The target was an HNH endonuclease from Hyphomicrobiales.

Target sequence: MTQSLDEILEILREAINTRKQVTGMSNNYYREFCPHVLGRKGNAWHVHVWQFAGESERGGIPDWRCYDLANLYQLKLRDGDWQRGHTKGLGSQTCVKIIDTVVAPEFAAVIRSY

Starting nanobody, numbered sequentially along the chain: QVQLVESGGGLVQAGGSLRLSCAASGRTDSILFTGWFRQAPGKEREFVAVVTGGNDATDYAHSVKGRFTISRDNAKNTVYLQMNSLKPEDTAVYYCAVLVTFTPDLKFDYWGQGTQVTVSS

A model of the two together, with the target as the first chain:
Amino acid sequence: MTQSLDEILEILREAINTRKQVTGMSNNYYREFCPHVLGRKGNAWHVHVWQFAGESERGGIPDWRCYDLANLYQLKLRDGDWQRGHTKGLGSQTCVKIIDTVVAPEFAAVIRSY
Amino acid sequence: QVQLVESGGGLVQAGGSLRLSCAASGRTDSILFTGWFRQAPGKEREFVAVVTGGNDATDYAHSVKGRFTISRDNAKNTVYLQMNSLKPEDTAVYYCAVLVTFTPDLKFDYWGQGTQVTVSS
Repeated sequence: MTQSLDEILEILREAINTRKQVTGMSNNYYREFCPHVLGRKGNAWHVHVWQFAGESERGGIPDWRCYDLANLYQLKLRDGDWQRGHTKGLGSQTCVKIIDTVVAPEFAAVIRSY
Repeated sequence: QVQLVESGGGLVQAGGSLRLSCAASGRTDSILFTGWFRQAPGKEREFVAVVTGGNDATDYAHSVKGRFTISRDNAKNTVYLQMNSLKPEDTAVYYCAVLVTFTPDLKFDYWGQGTQVTVSS
């Protein structure tokens, strides 16, 4: 199953806007994740996600990941508990510079000390 | 750099409405969140509402839910706070602020000058 960039973008936007889980492949590892921030870094599309299951070359699941959309395939939306992740990862993300879509603040792992 | 200018404050009777504006200029495409905060005399500054860049997702302080609406006009680089059913307790200086994706400590880095809102009983 081959997904275009536009199809991948729509899946990720829907997951972020409706707080759905995503399953699929990134760099040939199977991933289960909740995407939080979608956008560009330079000319590349990236997504900052909380990976809560699946595989990773380096281990350390669950954790924050930055996926390049060029390396994503076989993405599917899935209902399930949406996961906020730890606040430190989101606050230090360098994955996305030009913002397309961000999870609603009440679901973000952002510290709200006002 | 992002520069912010608030406007729309003033005096209004309880039950009335005001719309605040926050005009942004500079590197506005990197804004993760734009928020409204307020500070009454002798009190700490408190969160009011926030909207995300790009997709306009929102969140509100419990005290203003259902009465205040934050919105964004991307074409004008302007964020609004529509304040309805105003109460004397809403009296404060209102500030807009932005959080950009490049800040390593996730603090709101750019703040406006503030605009006074006074709600008379």

All structures and outcomes here were computed, not measured, and may not reflect real binding.

Computed against the starting design, the first reference, p.Ser30Ile was negative for binding. Ser30 in CDR1 had hydrogen-bonded to the backbone of target Lys97, whereas isoleucine, lacking a hydroxyl, only grazed it. The backbone hydrogen bond between binder Asp29 and target Ile99 also disappeared, suggesting that serine helped position the loop.

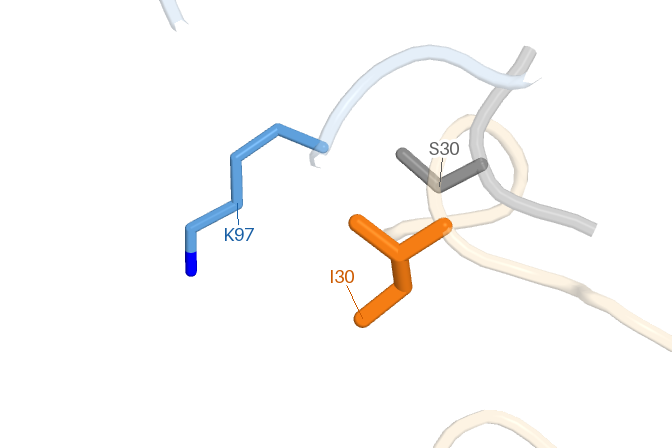
p.Ser30Ile beside target Lys97, with the old side chain gray, the new one orange and target residues blue. In every panel, a dashed line is a polar contact in that particular model; the discussion ignores those that don't recur across predictions.

Per the model, p.Asn55His/p.Leu106Ala probably impaired recognition of the target. Asn55 in CDR2 had hydrogen-bonded to target Asn17 and the Val102 backbone, while Leu106 in CDR3 had rested against target Gly91 and Val110. The variant had no reliable pose. A bulkier ring might have disrupted the hydrogen bonds, or alanine might have left a gap.

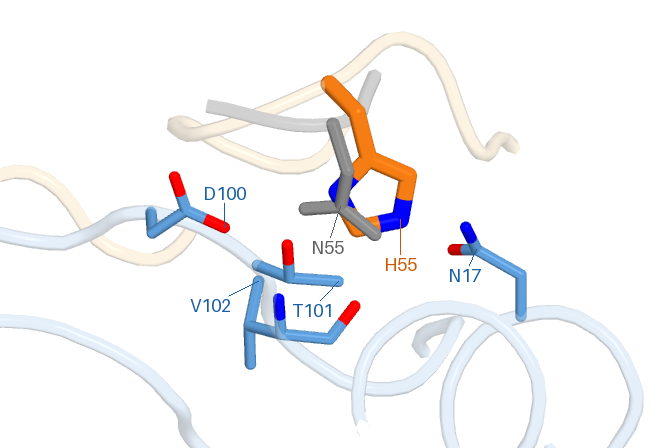
p.Asn55His near target Asn17, Thr101 and Val102.

Predicted binding with p.Asp29Glu/p.Asn55Asp worsened sharply, and the model could not place the binder with confidence. Glutamate lengthened the CDR1 residue whose backbone had paired with target Ile99. Aspartate kept the shape of Asn55 but replaced its hydrogen-bond donor with a negative charge, plausibly a poor partner for the backbone of target Val102. Either mutation could have been responsible.

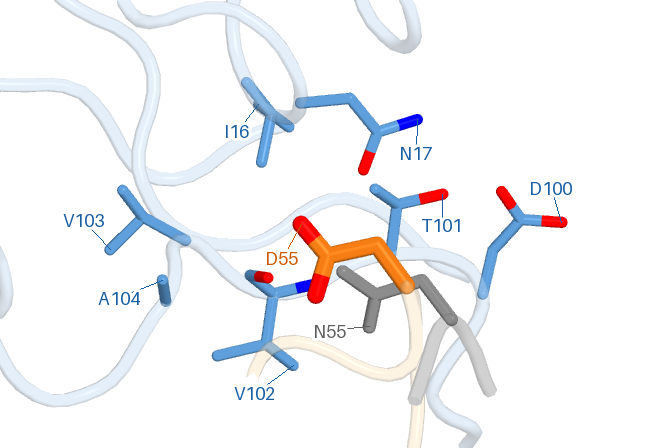
p.Asn55Asp, overlaid on the earlier pose, near target Asn17, Asp100 and Val102.

For binding to the target, p.Asp29Asn/p.Lys107Arg was predicted to be beneficial, and this variant became the reference. Asn29 kept the backbone bond to target Ile99 while shedding a charge, and CDR3 position 107 had no stable target contact before or after. Elsewhere, binder Phe102 gained packing against target Leu90, and binder Asp59 lost its salt bridge to target Arg112. The added packing may have helped, but neither mutation could be credited alone.

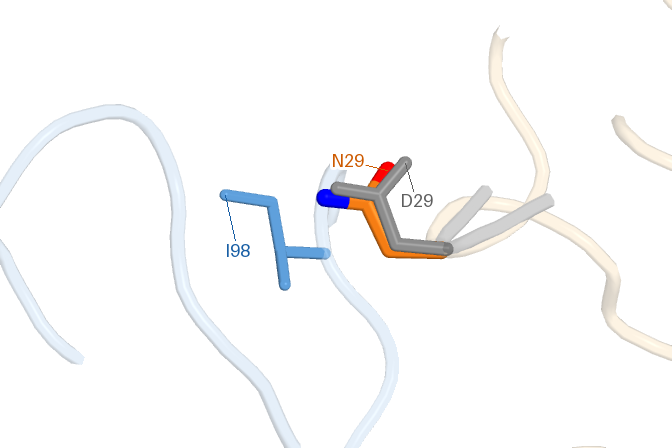
p.Asp29Asn beside target Ile98.

Judged against the new reference, the modelled hold of p.Leu32Asn/p.Asn55Gly on the target was far looser, with no dependable pose. Leu32 in CDR1 had covered a hydrophobic patch of target Val37, Ile99 and Val102, an unlikely home for a polar amide. Glycine, meanwhile, removed the hydrogen-bonding side chain at binder position 55.

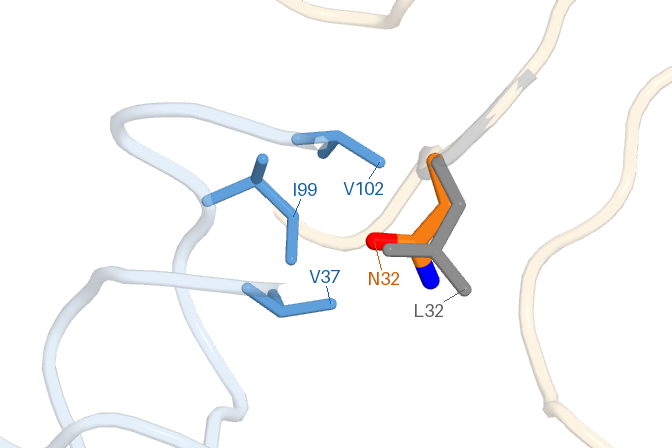
p.Leu32Asn, overlaid on the earlier pose, with target Val37, Ile99 and Val102.

What p.Gly53Ser/p.Phe102Trp did to predicted binding was reduce it greatly. Gly53 in CDR2 had skimmed target Ile99, Asp100 and Val102, and Phe102 in CDR3 had nestled against target Val37, His48 and Leu90. Both replacements added bulk, so crowding was possible, though the pose was too uncertain to show it.

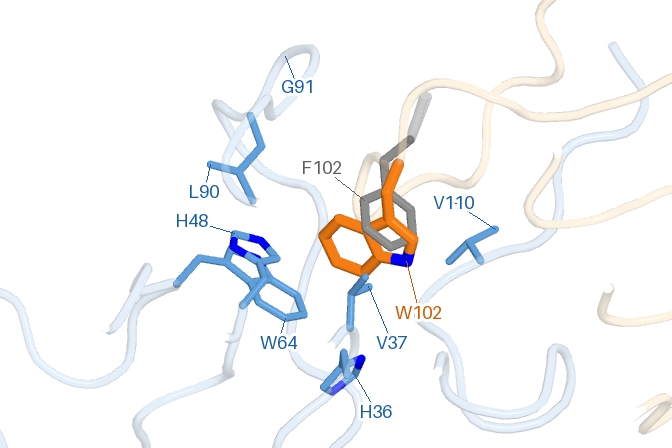
p.Phe102Trp among target Val37, His48, Trp64 and Leu90.

Computed against the reference, p.Asp59Val was strongly negative for binding and yielded no trustworthy pose. Asp59 in CDR2 had sat near the similarly charged target Glu106, so removing its charge might have been expected to help. The contacts did not explain the result.

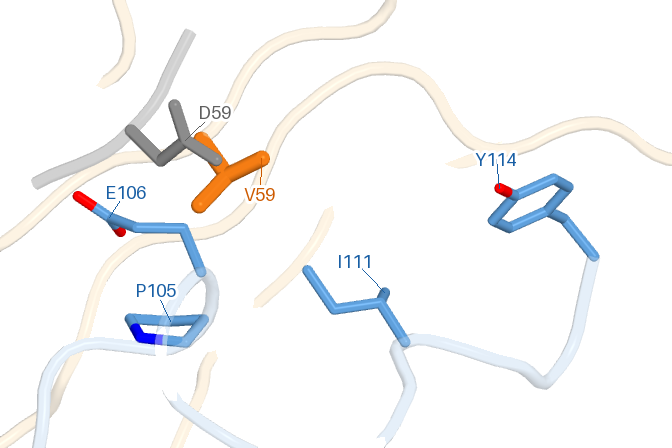
p.Asp59Val near target Pro105, Glu106 and Ile111.

According to the model, p.Thr52Asp probably impaired recognition severely, leaving the binder's position unresolved. Thr52 in CDR2 had packed against target Val102 and Pro105. A carboxylate there would likely give up water without finding a compensating partner on these nonpolar side chains.

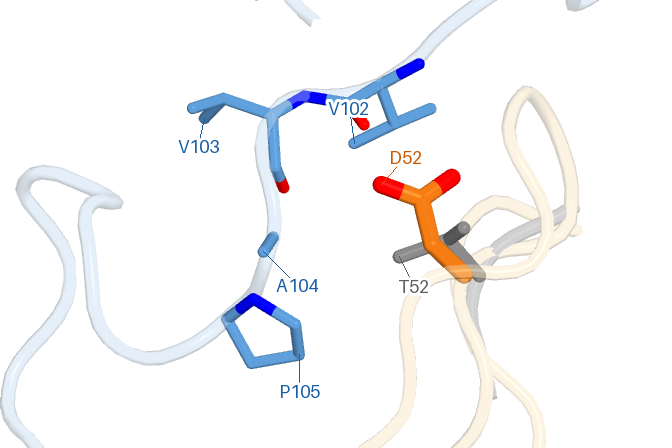
p.Thr52Asp, overlaid on the earlier pose, near target Val102, Ala104 and Pro105.

Modelled binding with p.Ile31Leu/p.Ala57Met worsened. Position 31 in CDR1 still only brushed target Ile99, and Met57 in CDR2 met target Ala104 just as alanine had, so its extra length found no new partner. Binder Phe33 gained contact with target Ala108, but binder Phe102 lost target Leu90, perhaps the costlier change.

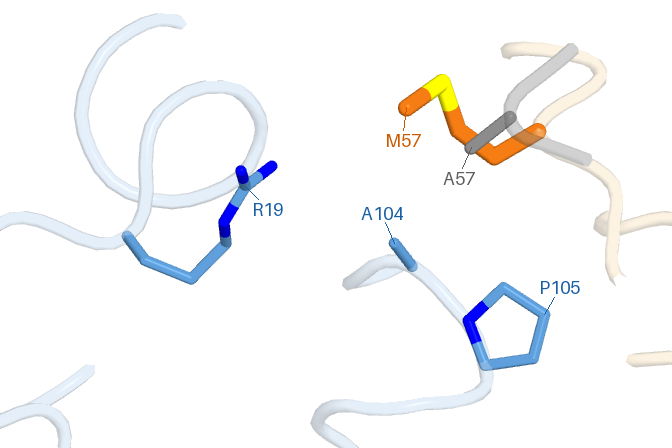
p.Ala57Met near target Arg19, Ala104 and Pro105.

For binding, p.Ala57Ile/p.Pro104Met was predicted to be detrimental. Binder Ile57 reached target Pro105 as well as Ala104. In CDR3, Pro104 had lightly touched target Thr87 and Gly91, and methionine was similarly marginal against Thr87 and Val110. The contacts offered no clear cause, although losing proline's rigidity could have loosened the loop.

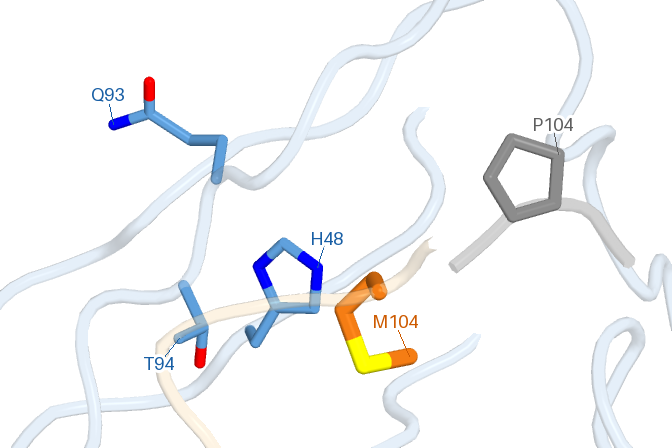
p.Pro104Met, with the old binder overlaid on the new pose, near target His48, Gln93 and Thr94.

Compared with the reference, the predicted grip of p.Leu32Ile was looser. Binder Leu32 had spanned target Val37, Ile99 and Val102, while isoleucine kept only Val102. The two are equally large and similarly hydrophobic, so branching next to the backbone probably gave the wrong shape for this patch.

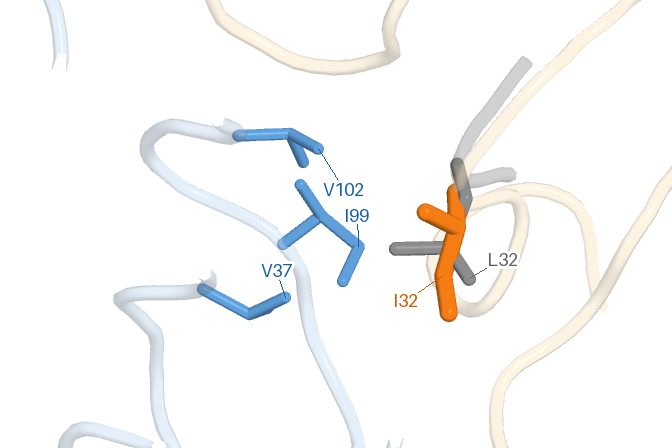
p.Leu32Ile facing target Val37, Ile99 and Val102.

The computed effect of p.Thr52Leu/p.Phe102Pro was to reduce binding greatly, and no convincing pose emerged. Leucine added bulk where binder Thr52 had met target Val102 and Pro105. Proline removed the CDR3 aromatic ring that had lain against target Val37, His48 and Leu90, and it also constrained the backbone. Either could have upset the fit.

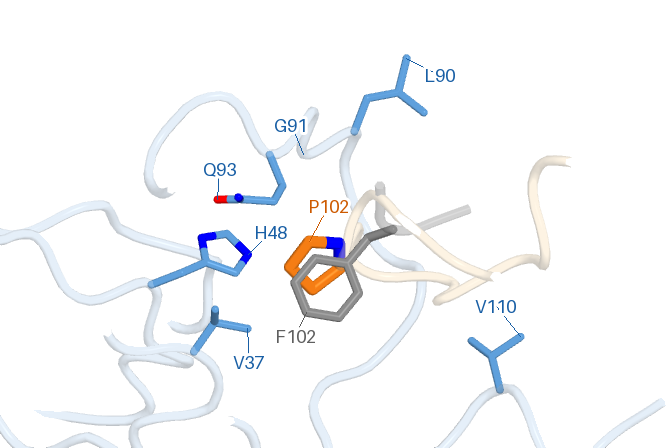
p.Phe102Pro near target Val37, His48 and Leu90.

Computed against the reference, p.Leu32Met was positive for binding and was carried forward. Binder Met32 packed only against target Ile99, giving up Val37 and Val102, so broader contact did not explain the gain. Its flexible, unbranched chain may have settled more comfortably against Ile99, the partner that isoleucine had lost.

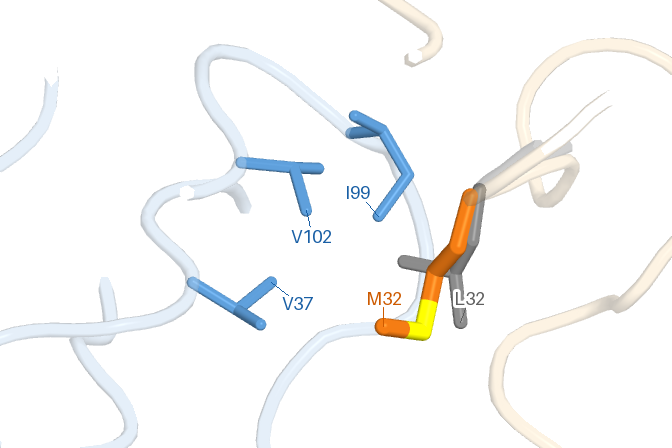
p.Leu32Met facing target Val37, Ile99 and Val102.

Per the model, p.Ser30Val/p.Phe108Gly probably impaired recognition badly. Like isoleucine earlier, binder Val30 could not maintain the hydrogen bond to target Lys97. Glycine erased the packing of CDR3 Phe108 against target Ile111 and Tyr114. Binder Phe102 gained target Val37 while binder Phe33 lost target Val110, but the likeliest explanation was the combined loss of a polar anchor and an aromatic ring.

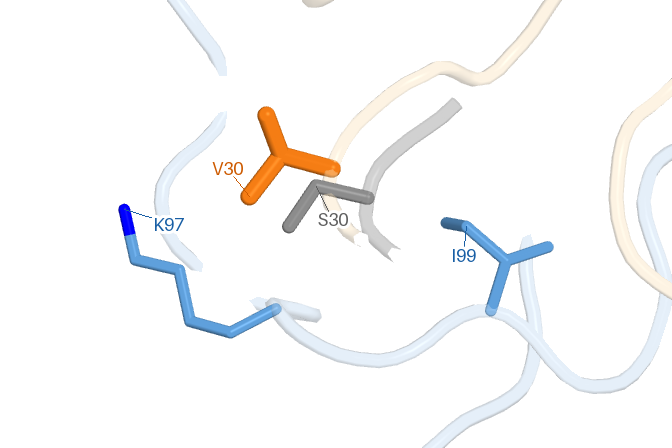
p.Ser30Val beside target Lys97 and Ile99.

Expected binding with p.Phe33Val/p.Gly53Ala worsened greatly, and the placement became unreliable. Phe33 in CDR1 had stretched across target Val102, Pro105, Val110 and Ile111, a span probably beyond valine's reach. Alanine also added a methyl group where binder Gly53 had passed close to the target.

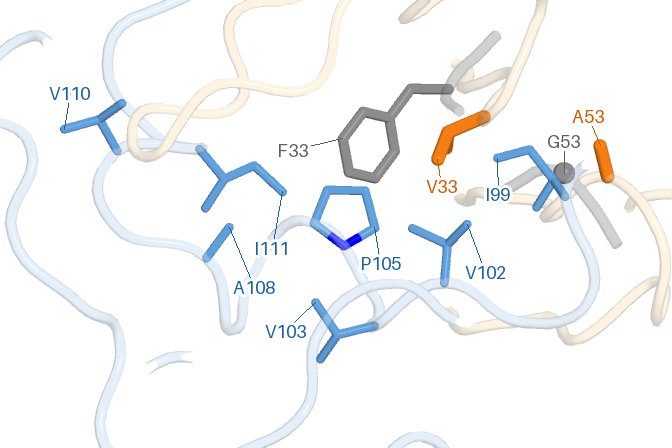
p.Phe33Val/p.Gly53Ala near target Ile99, Val102, Pro105, Val110 and Ile111.

For modelled binding, p.Met32Tyr/p.Thr52Ile was highly detrimental and gave no credible pose. Tyrosine put a large, rigid ring where binder Met32 had met target Ile99, and isoleucine enlarged the residue facing target Val102 and Pro105. One or both sites may have lacked room.

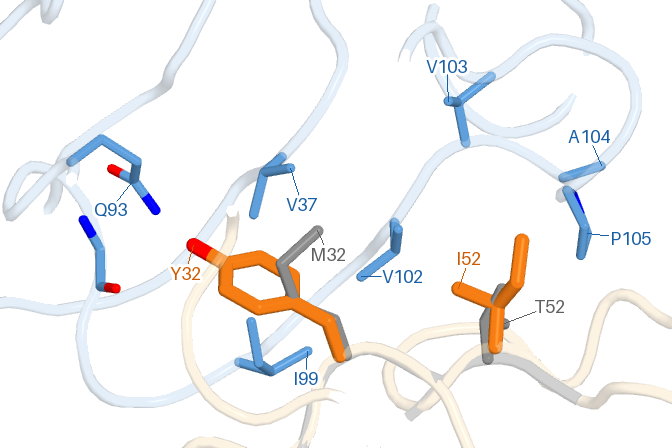
p.Met32Tyr/p.Thr52Ile, overlaid on the earlier pose, near target Val37, Ile99, Val102 and Pro105.

Judged against the reference, the predicted hold of p.Asp59Val/p.Thr103Asn was firmer, making it the new reference. Binder Val59 kept contact with target Pro105, added Ala108 and Ile111, and removed the charge near Glu106. In CDR3, Asn103 grazed target Leu90 instead of Gly91 and Ser92. The pose shifted: framework Phe37 and Phe47 moved from target Tyr114 to Ile111, binder Met32 reached target Val37, and binder Phe33 left target Val110. Because p.Asp59Val alone had fared so poorly, its value apparently depended on context, perhaps binder Asn103, Met32 or both.

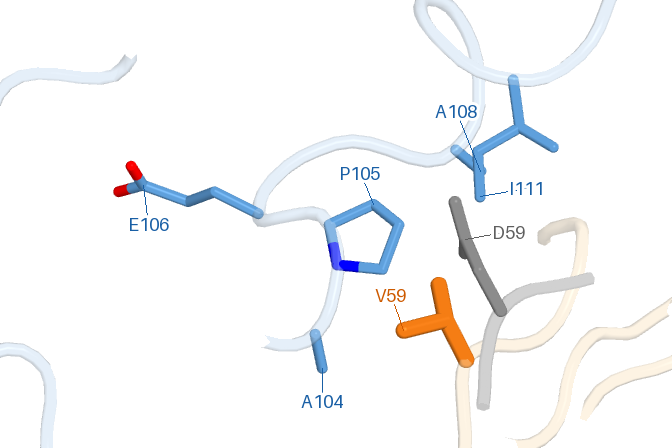
p.Asp59Val near target Pro105, Glu106, Ala108 and Ile111.

What p.Phe33Met/p.Leu106Tyr did to computed binding was improve it, and both mutations were kept. Binder Met33 retained target Pro105 but released Val102, which binder Met32 picked up. Binder Tyr106 preserved leucine's contacts with target Pro105, Val110 and Ile111 and extended to Arg84, whose long side chain can lie against an aromatic ring. Framework Arg45 gained a hydrogen bond to the backbone of target Ser113, while binder Asp105 and Arg107 lost packing against target Thr87 and Tyr114, respectively. Tyrosine's reach may have helped, but the mutations were not tested separately.

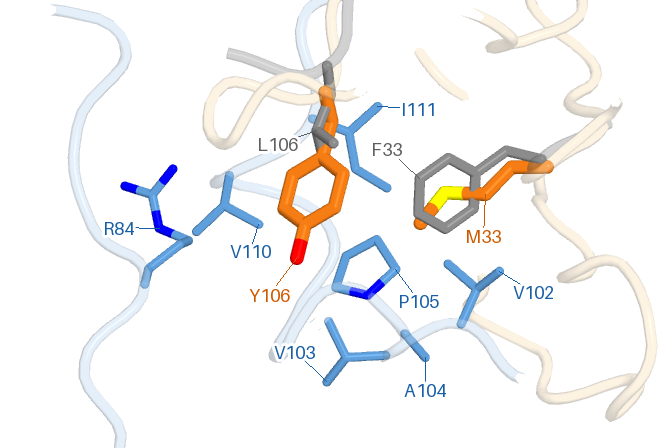
p.Phe33Met/p.Leu106Tyr near target Arg84, Val102, Pro105, Val110 and Ile111.

This variant was the best overall, with a confidently modelled interface and far better predicted binding than the start. It carried p.Asp29Asn/p.Leu32Met/p.Phe33Met/p.Asp59Val/p.Thr103Asn/p.Leu106Tyr/p.Lys107Arg.

Final sequence: QVQLVESGGGLVQAGGSLRLSCAASGRTNSIMMTGWFRQAPGKEREFVAVVTGGNDATVYAHSVKGRFTISRDNAKNTVYLQMNSLKPEDTAVYYCAVLVTFNPDYRFDYWGQGTQVTVSS

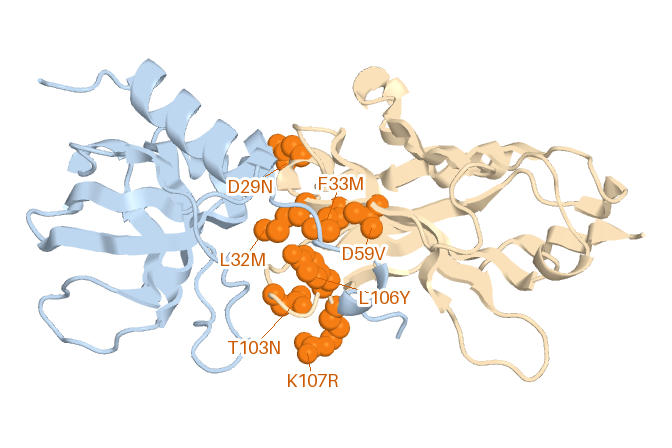
The whole final complex, with the target pale blue, the binder pale orange and side chains that differ from the start as orange spheres.

The predictions favored polar anchors around closely fitted hydrophobic packing. The binder's anchors were the Asn29 backbone against target Ile99, the Ser30 hydroxyl against target Lys97, and the Asn55 amide against target Asn17 and Val102. Flexible Met32 suited the target's Val37, Ile99 and Val102 patch, while binder Met33, small uncharged Thr52 and, in the right context, Val59 covered the stretch from target Val102 to Ala108. In CDR3, the preferred design placed aromatic Phe102 against target His36, Val37, His48, Trp64 and Leu90, Pro104 along target Arg84 to Thr87, and Tyr106 between target Arg84 and Ile111. Framework Phe37, Arg45 and Phe47 extended the interface across target Ala108, Ile111 and Ser113.

The clearest things to avoid in the binder, according to the model, were isoleucine at 30 or 32, aspartate at 52, and valine at 59 without supporting changes. Variants that enlarged binder positions 52, 53 or 57, or replaced Asn55, Phe102, Pro104 or Phe108, were also disfavored, though each carried a second mutation that may have shared the blame.